# Nanobody replacements at the HPr interface

The target was a phosphotransferase system HPr family protein from Domibacillus enclensis.

Target sequence: MVECCVNIAAGTGFARLAVKLSETARLYTADLFVQYEDKTVHIKGCAESIMDVMALPIKPGVCIQLKAVGIDEQKALQAAKMHMKN

Starting nanobody, numbered sequentially along the chain: EVQLVESGGGVVQPGGSLRLSCAASGSLRDDDIFAWYRQAPGKQRELVALIYDETLSASADSVKGRFTISRVNAKDTVYLQMNSLRPEDTALYYCYMYQYLNGVDYEYWGQGTLVTVSS

A model of the two together, with the target as the first chain:
Amino acid sequence: MVECCVNIAAGTGFARLAVKLSETARLYTADLFVQYEDKTVHIKGCAESIMDVMALPIKPGVCIQLKAVGIDEQKALQAAKMHMKN
Amino acid sequence: EVQLVESGGGVVQPGGSLRLSCAASGSLRDDDIFAWYRQAPGKQRELVALIYDETLSASADSVKGRFTISRVNAKDTVYLQMNSLRPEDTALYYCYMYQYLNGVDYEYWGQGTLVTVSS
């Protein structure tokens, strides 16, 4: 398992982030997760995952935790981090 | 610019059905996200259902199996089919759209349509 903490840029559209994480999850074998406070969302590359991320009460500038678990976990985490750097 | 106009709200008995419509106009794309939110009196607005890429849809656990979101591409209209309505579904229902265009994130909200479920 690999993980990192990333900040959401102020004023960004959280829906775009949810979509991009879902698309990333479809490209890799590793399981991808978002954790905020006591909530963890498994990003499965489906609309339900997008909905679960959009429902998180994330505020701009707050750190969220990304996790990847699997054979290609390093590549999956790096790809997910690139979408967070807006 | 995009404008969203909701319709279809009203008063219905418990167990009844309603279909909400959201007519969208302006520069729309197939990969726009549409959603329905609702806000009951004294409560926070909550996400009820979404549809992405015209075919990928989901509903919140509280309404799963009862509410279905759909989109008709040719008419740029999004629907929320609400079945087996309960008094706790009483709320102001908002259409929402998200669009990423030319490097900018856009969010659009309708004015809302009222749904009242009462005996």
């Amino acid at each position: 398992m690999v993980e990192c903490c990333v900040n959401i840029a102020a004023g960004t559209g959280f829906a775009r982030l949810a979509v991009k994480l879902s698309e990333t999850a479809r490209l890799y074998t590793a399981d991808l997760f978002v954790q905020y406070e006591d909530k963890t969302v498994h990003i499965k590359g489906c609309a339900e995952s997008i909905m679960d991320v959009m429902a998180l009460p994330i505020k701009p500038g707050v750190c969220i935790q990304l996790k990847a678990v699997g054979i290609d976990e390093q590549k999956a985490l790096q790809a997910a981090k690139m979408h967070m750097k807006n | 610019e995009v404008q969203l106009v909701e319709s279809g709200g009203g008063v219905v008995q418990p167990g009844g059905s309603l279909r909400l419509s959201c007519a969208a106009s302006g520069s729309l794309r197939d990969d726009d996200i549409f959603a329905w939110y609702r806000q009951a009196p004294g409560k926070q607005r909550e996400l009820v259902a979404l549809i992405y890429d015209e075919t990928l849809s989901a509903s919140a656990d509280s309404v799963k199996g009862r509410f279905t979101i759909s989109r008709v591409n040719a008419k740029d209209t999004v629907y929320l089919q609400m079945n087996s309505l309960r008094p706790e579904d009483t709320a102001l229902y908002y259409c929402y759209m998200y669009q990423y265009l030319n490097g900018v994130d856009y969010e659009y909200w309708g004015q809302g349509t009222l749904v009242t479920v009462s005996s």

All structures and binding outcomes here were computed predictions, with no affinity measurements behind them.

## CDR2 and the target helices

The first mutant, Ser57Arg in the nanobody's CDR2, was expected to leave affinity about the same. Serine had only grazed target Ala47, and arginine made similarly marginal contact with target Ala47 and Glu48, forming no salt bridge. The starting nanobody remained the parent sequence.

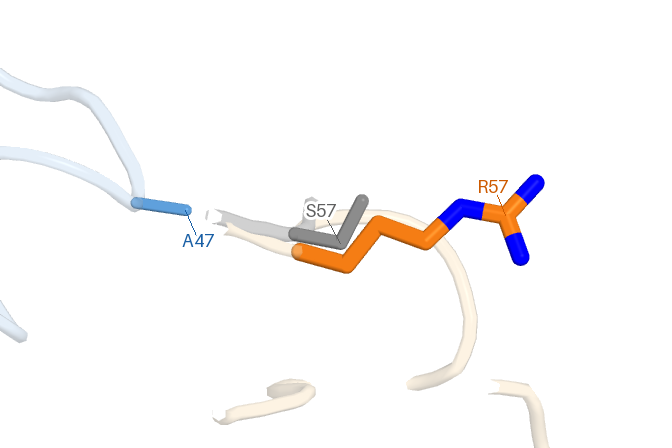
Ser57Arg beside target Ala47, with the old side chain in gray, the new one in orange and the target in blue. Dashes in these pictures mark polar contacts in a single prediction; the description keeps to bonds found in a majority of the models.

Leu56Glu and Ser57Thr, made together in CDR2, were predicted to stabilize the complex. Where leucine had brushed target Ala47, Glu56 formed a hydrogen bond to its backbone, while Thr57 stayed as peripheral as serine. Binder Asp105 lost its packing against target Gly13. The new bond may have helped, though neither replacement was tested alone. This mutant became the parent sequence.

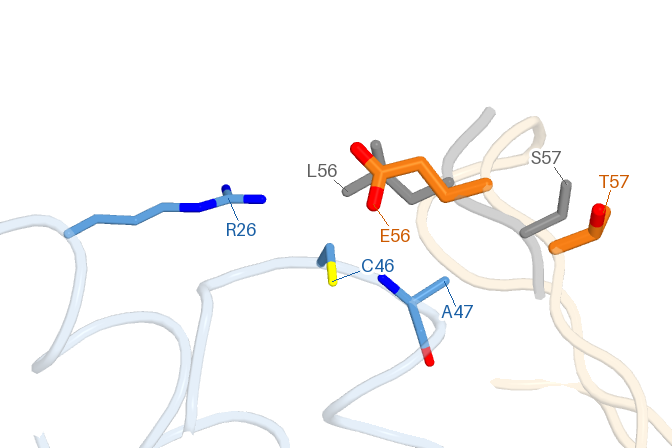
Leu56Glu and Ser57Thr with target Arg26, Cys46 and Ala47.

Combining Leu50Ile and Tyr52His in CDR2 with Tyr98His in CDR3 was expected to enhance affinity. Binder Ile50 kept leucine's contacts with target Ile50 and Met51 and also reached Met54. His52 lay against target Val19, whereas the tyrosine had met target Ile50, and His98 preserved the packing against target Ala15 and Arg16.

Elsewhere, binder Ile33 gained contact with target Ala15, and binder Glu56 with target Ala47 and Ile50, while binder Asp105 stopped packing against target Arg16. Fuller coverage of the hydrophobic surface was a plausible explanation, but no single replacement could be credited. All three were carried forward.

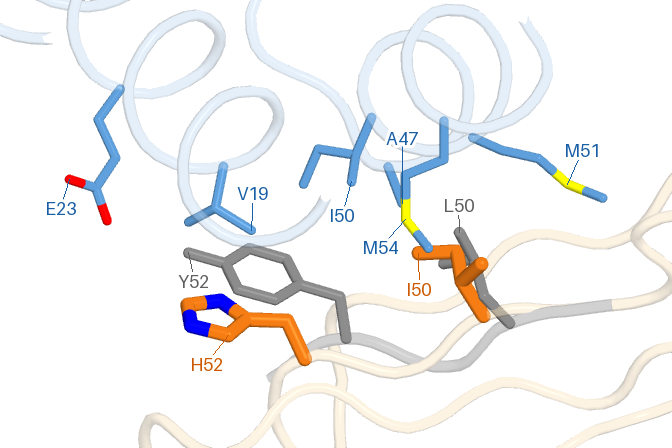
Leu50Ile and Tyr52His with target Val19, Glu23, Ala47, Ile50, Met51 and Met54.

With Ser59Asp in CDR2, the predicted stability of the complex was essentially unchanged. Both side chains merely skimmed target Met51, so the added charge found no partner. The parent sequence was kept.

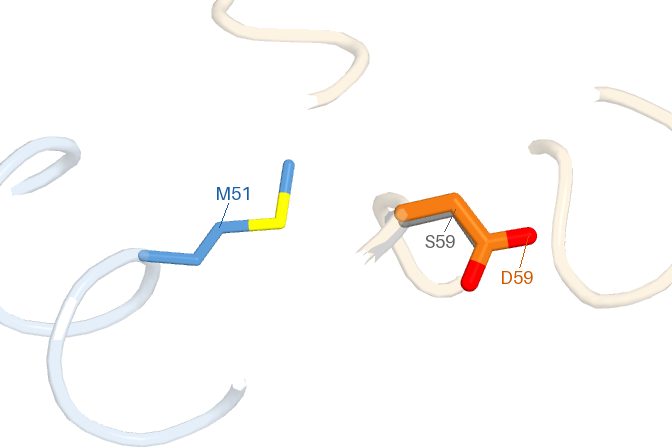
Ser59Asp next to target Met51.

Asp53Arg, also in CDR2, was predicted to stabilize the complex. Aspartate had made no consistent contact with the target, while arginine came just within reach of target Glu23. In CDR3, Asp105 and Glu107 both gained packing against target Thr12. In exchange, binder Glu56 lost its packing against target Ala47 and Ile50, and Asp105 its hydrogen bond to the backbone of target Gly13. A positive charge may have suited the vicinity of Glu23 better than a negative one, although no salt bridge appeared there. Arg53 joined the parent sequence.

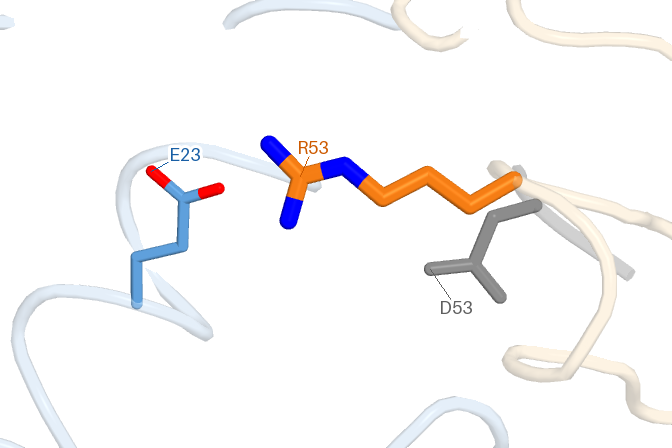
Asp53Arg near target Glu23.

## CDR3 and the surface around target Ala15 and Arg16

The CDR3 replacement Tyr96Arg was expected to reduce affinity sharply. Tyrosine had lightly touched target Ala15 and Met54, and arginine held no lasting contact. Binder His98 also lost its packing against target Arg16, and binder Asp105 lost both its contact with target Thr12 and its salt bridge to Arg16. A charge beside this nonpolar patch probably disturbed the neighboring loop. The replacement was dropped.

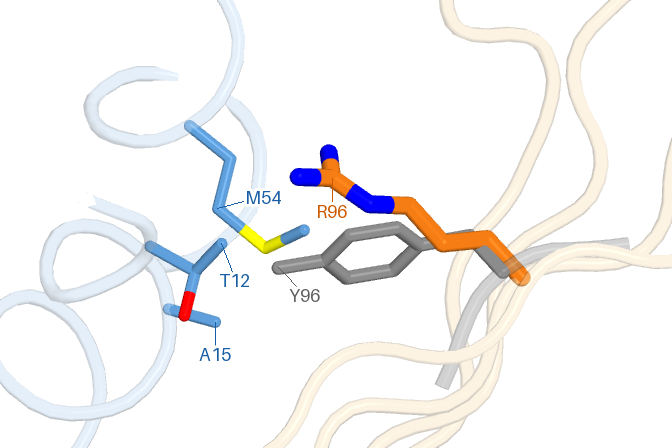
Tyr96Arg with target Thr12, Ala15 and Met54.

A mutant pairing Tyr96Phe with Tyr100Ser in CDR3 was predicted to destabilize the complex greatly. Phe96 settled against target Ala15, but Ser100 scarcely reached target Arg16, against which the tyrosine had rested. Binder Asp105 and Glu107 both lost their packing against target Thr12. Aromatic rings offer arginine a broad surface that serine cannot, which suggested a cause, though this pair alone could not separate the two effects. Neither replacement was kept.

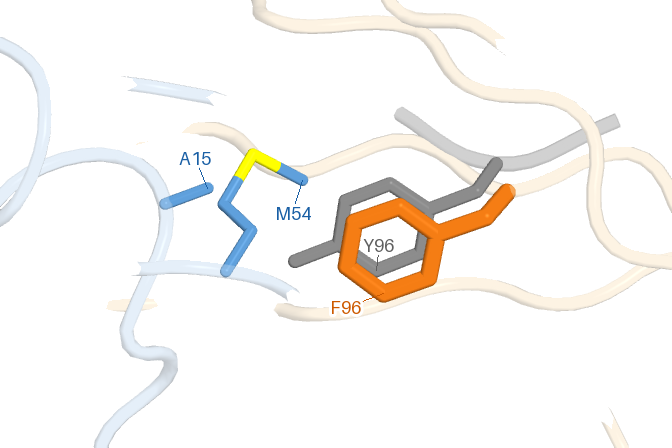
Tyr96Phe with target Ala15 and Met54.

For Asp105Arg in CDR3, a large reduction in affinity was expected. Aspartate had lain against target Thr12 and Gly13 and formed a salt bridge with target Arg16. Arginine kept the Thr12 contact, packed against target Asn86 and hydrogen-bonded to its backbone, but put a positive charge close to Arg16. Trading attraction for repulsion apparently outweighed the new contacts, including one between binder Ile33 and target Met54. The parent sequence retained Asp105.

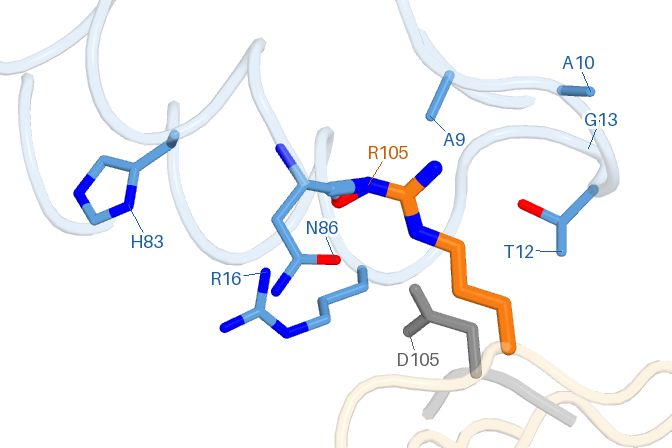
Asp105Arg among target residues including Thr12, Gly13, Arg16 and Asn86.

## Contacts across the three loops

Ile33Ser, Ile50Pro and Asp105Asn, one in each CDR, were together predicted to destabilize the complex severely. No reliable binding arrangement emerged, so the new contacts were unknown. In the parent sequence, Ile33 had covered target Ala15 and Val19, Ile50 had met target Ile50, Met51 and Met54, and Asp105 had paired with target Arg16. Removing two branched hydrophobic side chains and a charge at once may have been too much. The mutant was set aside.

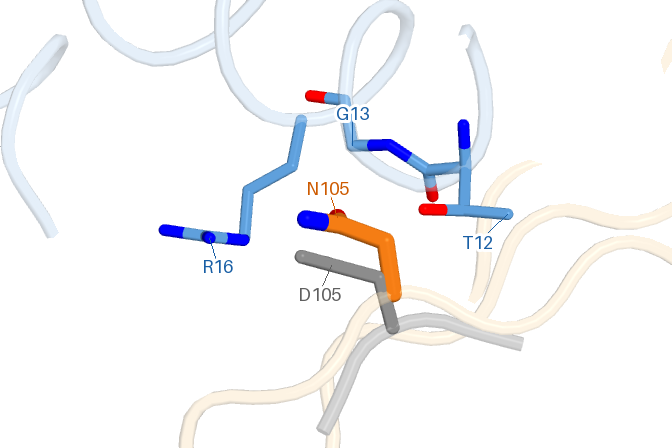
Asp105Asn with target Thr12, Gly13 and Arg16, the mutant superimposed on the parent sequence's pose.

Ala35Asp in CDR1, combined with Tyr96Phe, was expected to reduce affinity greatly. This mutant could not be placed on the target with confidence. Binder Ala35 and Tyr96 had both sat at the edge of target Met54, with Tyr96 also near target Ala15. A carboxylate in such nonpolar surroundings could be costly, though no dependable contacts were available to support that reading. The parent sequence stood.

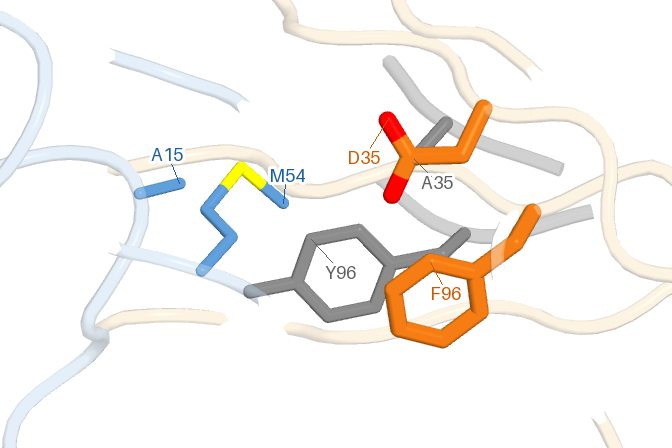
Ala35Asp and Tyr96Phe with target Ala15 and Met54.

The single CDR2 replacement Ala58Arg was predicted to destabilize the complex. Alanine had nestled against target Ala47, Glu48 and Met51. With arginine, the nanobody adopted a different pose, in which the new side chain met target Met51 and Ala55 and formed a salt bridge with target Asp52. The long side chain probably did not fit the original site, and the salt bridge seemed not to make up for the shift. Ala58 was retained.

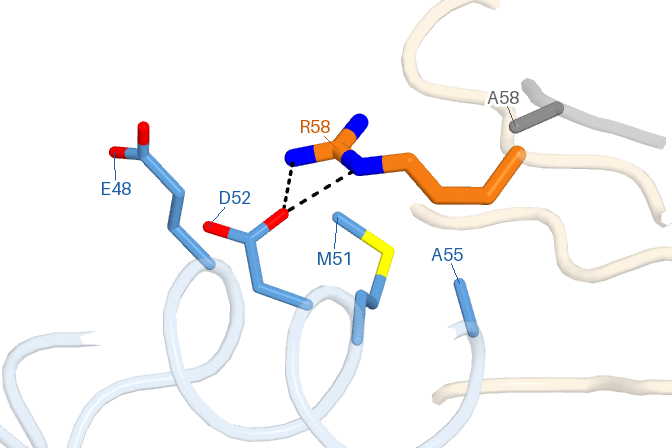
Ala58Arg with target Glu48, Met51, Asp52 and Ala55, the parent nanobody superimposed on the new pose.

Asp105Gly in CDR3 was expected to reduce affinity by a wide margin. Glycine made only a glancing contact with target Gly11, in place of aspartate's contacts with target Thr12, Gly13 and Arg16. The salt bridge from binder Glu56 to target Arg26 also disappeared, as did the packing of binder Glu107 against Thr12. Losing the aspartate thus appeared costly even without an added positive charge, and glycine was not adopted.

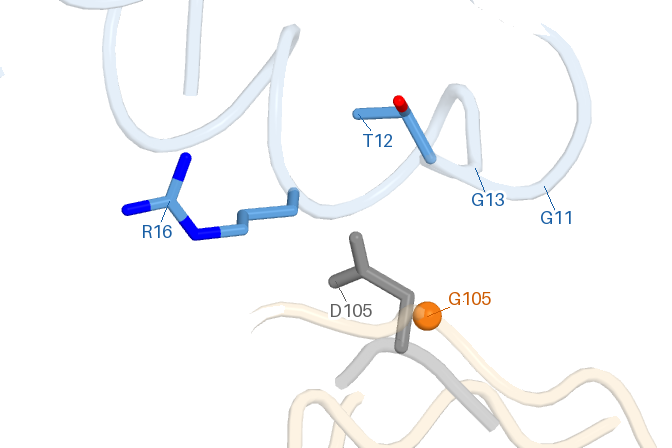
Asp105Gly with target Gly11, Thr12, Gly13 and Arg16.

When the CDR2 reversion His52Tyr accompanied Asp105Arg, the mutant was predicted to destabilize the complex strongly. Tyr52 kept histidine's contact with target Val19 and added target Ile50. Arg105 packed against target Gly13 and Arg16 and hydrogen-bonded to the backbone of target Asn86, but again replaced the salt bridge with neighboring like charges.

Binder Ile33 and Ile50 gained contacts with target Met54 and Ala47, respectively, while binder Arg53 came close to the similarly charged target Arg26 and binder Glu107 lost its packing against target Thr12. The extra packing evidently failed to offset the charge reversal, and both replacements were discarded.

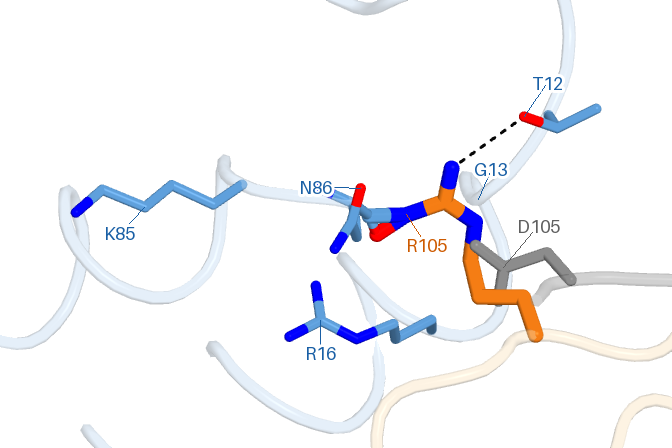
Asp105Arg with target Thr12, Gly13, Arg16, Lys85 and Asn86.

## The CDR3 aromatics and the CDR2 face

Tyr100Phe in CDR3 left the expected affinity much as it was. Phenylalanine rested against target Arg16 just as tyrosine had, suggesting that the hydroxyl group contributed little. The parent sequence kept its tyrosine.

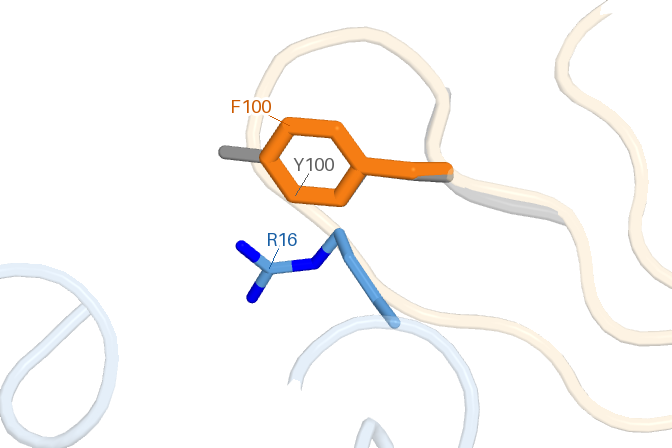
Tyr100Phe beside target Arg16.

A mutant carrying Ile50Arg in CDR2 with Asp105Pro and Tyr106Leu in CDR3 was expected to reduce affinity drastically. It yielded no trustworthy pose. The replacements put a charge where the binder had faced target Ile50, Met51 and Met54, and removed the acidic partner of target Arg16. Either could have been damaging, and an indirect role for binder Tyr106, which had no persistent target contact, could not be excluded. None was carried forward.

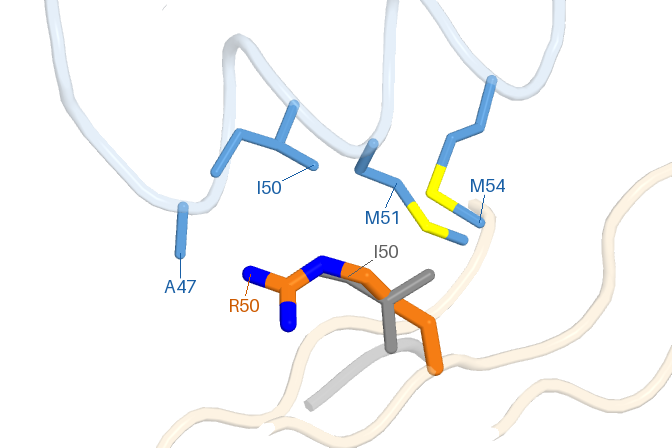
Binder Ile50Arg with target Ala47, Ile50, Met51 and Met54.

On its own, Tyr96Phe was predicted neither to stabilize nor to destabilize the complex appreciably. Both rings made faint contact with target Ala15 and Met54, and the parent sequence was left as it was. This pointed to Tyr100Ser and Ala35Asp as the likely causes of the large predicted losses in the earlier pairs containing Tyr96Phe.

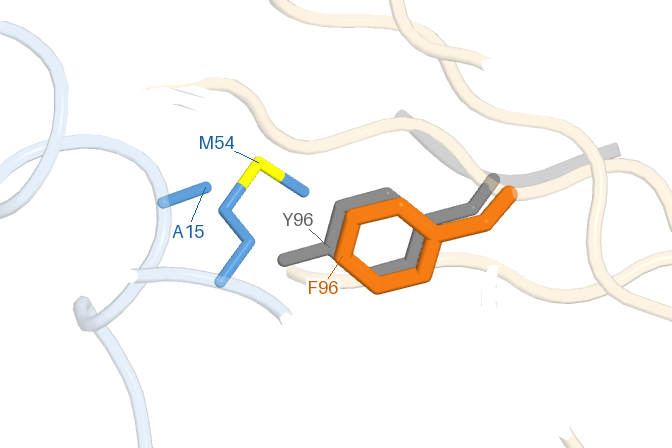
Tyr96Phe near target Ala15 and Met54.

Together, Glu56Leu and Ala58Trp in CDR2 were predicted to destabilize the complex severely. The mutant's position on the target was too uncertain to assign contacts. Leucine could not have kept the salt bridge from Glu56 to target Arg26, and tryptophan was probably too bulky for alanine's place against target Ala47, Glu48 and Met51. Their separate effects remained unresolved, and neither was kept.

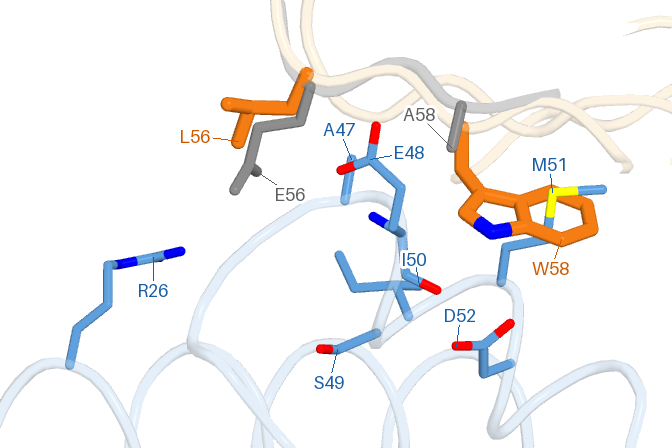
Glu56Leu and Ala58Trp near target Arg26 and Ala47 through Asp52, the mutant superimposed on the parent sequence's pose.

Ser59Asn in CDR2, with Tyr100Arg and Glu107Gly in CDR3, was expected to reduce affinity steeply. Asn59, like serine, only brushed target Met51. Arg100 still lay against target Arg16 but brought a like charge to it, and Gly107 made a backbone hydrogen bond to target Thr12 in place of glutamate's packing. Binder Asp105 lost its Thr12 contact and its salt bridge to Arg16. Disrupted charge pairing around Arg16 was a plausible cause, though no replacement was isolated. The parent sequence did not change.

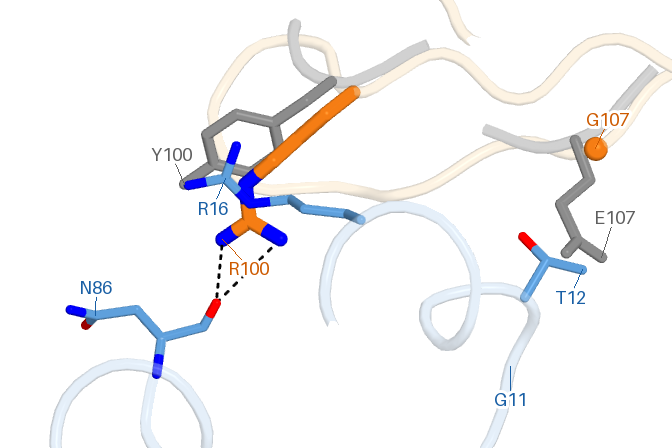
Tyr100Arg and Glu107Gly with target Gly11, Thr12, Arg16 and Asn86.

## The whole interface

The best design overall was the parent sequence established by Asp53Arg: EVQLVESGGGVVQPGGSLRLSCAASGSLRDDDIFAWYRQAPGKQRELVAIIHRETETASADSVKGRFTISRVNAKDTVYLQMNSLRPEDTALYYCYMHQYLNGVDYEYWGQGTLVTVSS

It carried Leu50Ile, Tyr52His, Asp53Arg, Leu56Glu, Ser57Thr and Tyr98His. Together these were expected to enhance affinity greatly over the starting nanobody, and the interface was modelled with moderate confidence.

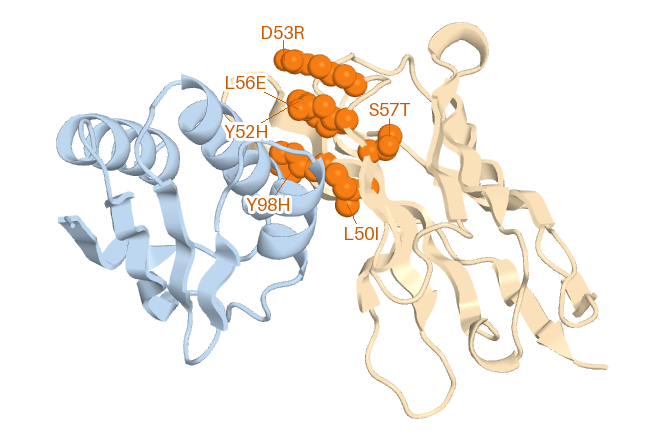
The final complex, with the target in pale blue, the nanobody in pale orange and side chains that differ from the start as orange spheres.

The predictions favored a binder that covered the target's nonpolar helical surface with hydrophobic side chains. Binder Ile33 met target Ala15 and Val19, framework Leu47 met target Met51, Met54 and Ala55, and binder Ile50 met target Ile50, Met51 and Met54. A small residue appeared to suit binder position 58, and either tyrosine or phenylalanine served at 96. Binder His52, against target Val19, and His98, against target Ala15 and Arg16 with a hydrogen bond to the Thr12 backbone, were favored only as part of a group.

Around that surface, the predictions favored complementary charges. Target Arg16 was best served by aspartate at binder position 105 and an aromatic ring at 100, with binder Glu107 resting against target Thr12 nearby. Binder Glu56 paired with target Arg26, and Arg53 sat near target Glu23. The single replacements at peripheral binder positions 57 and 59 made little predicted difference.

The predictions disfavored removing Asp105, placing positive charge beside target Arg16, putting arginine at binder position 96 and enlarging Ala58. Evidence from combined replacements also argued against a charge at binder position 35 or 50 and against losing the ring at 100.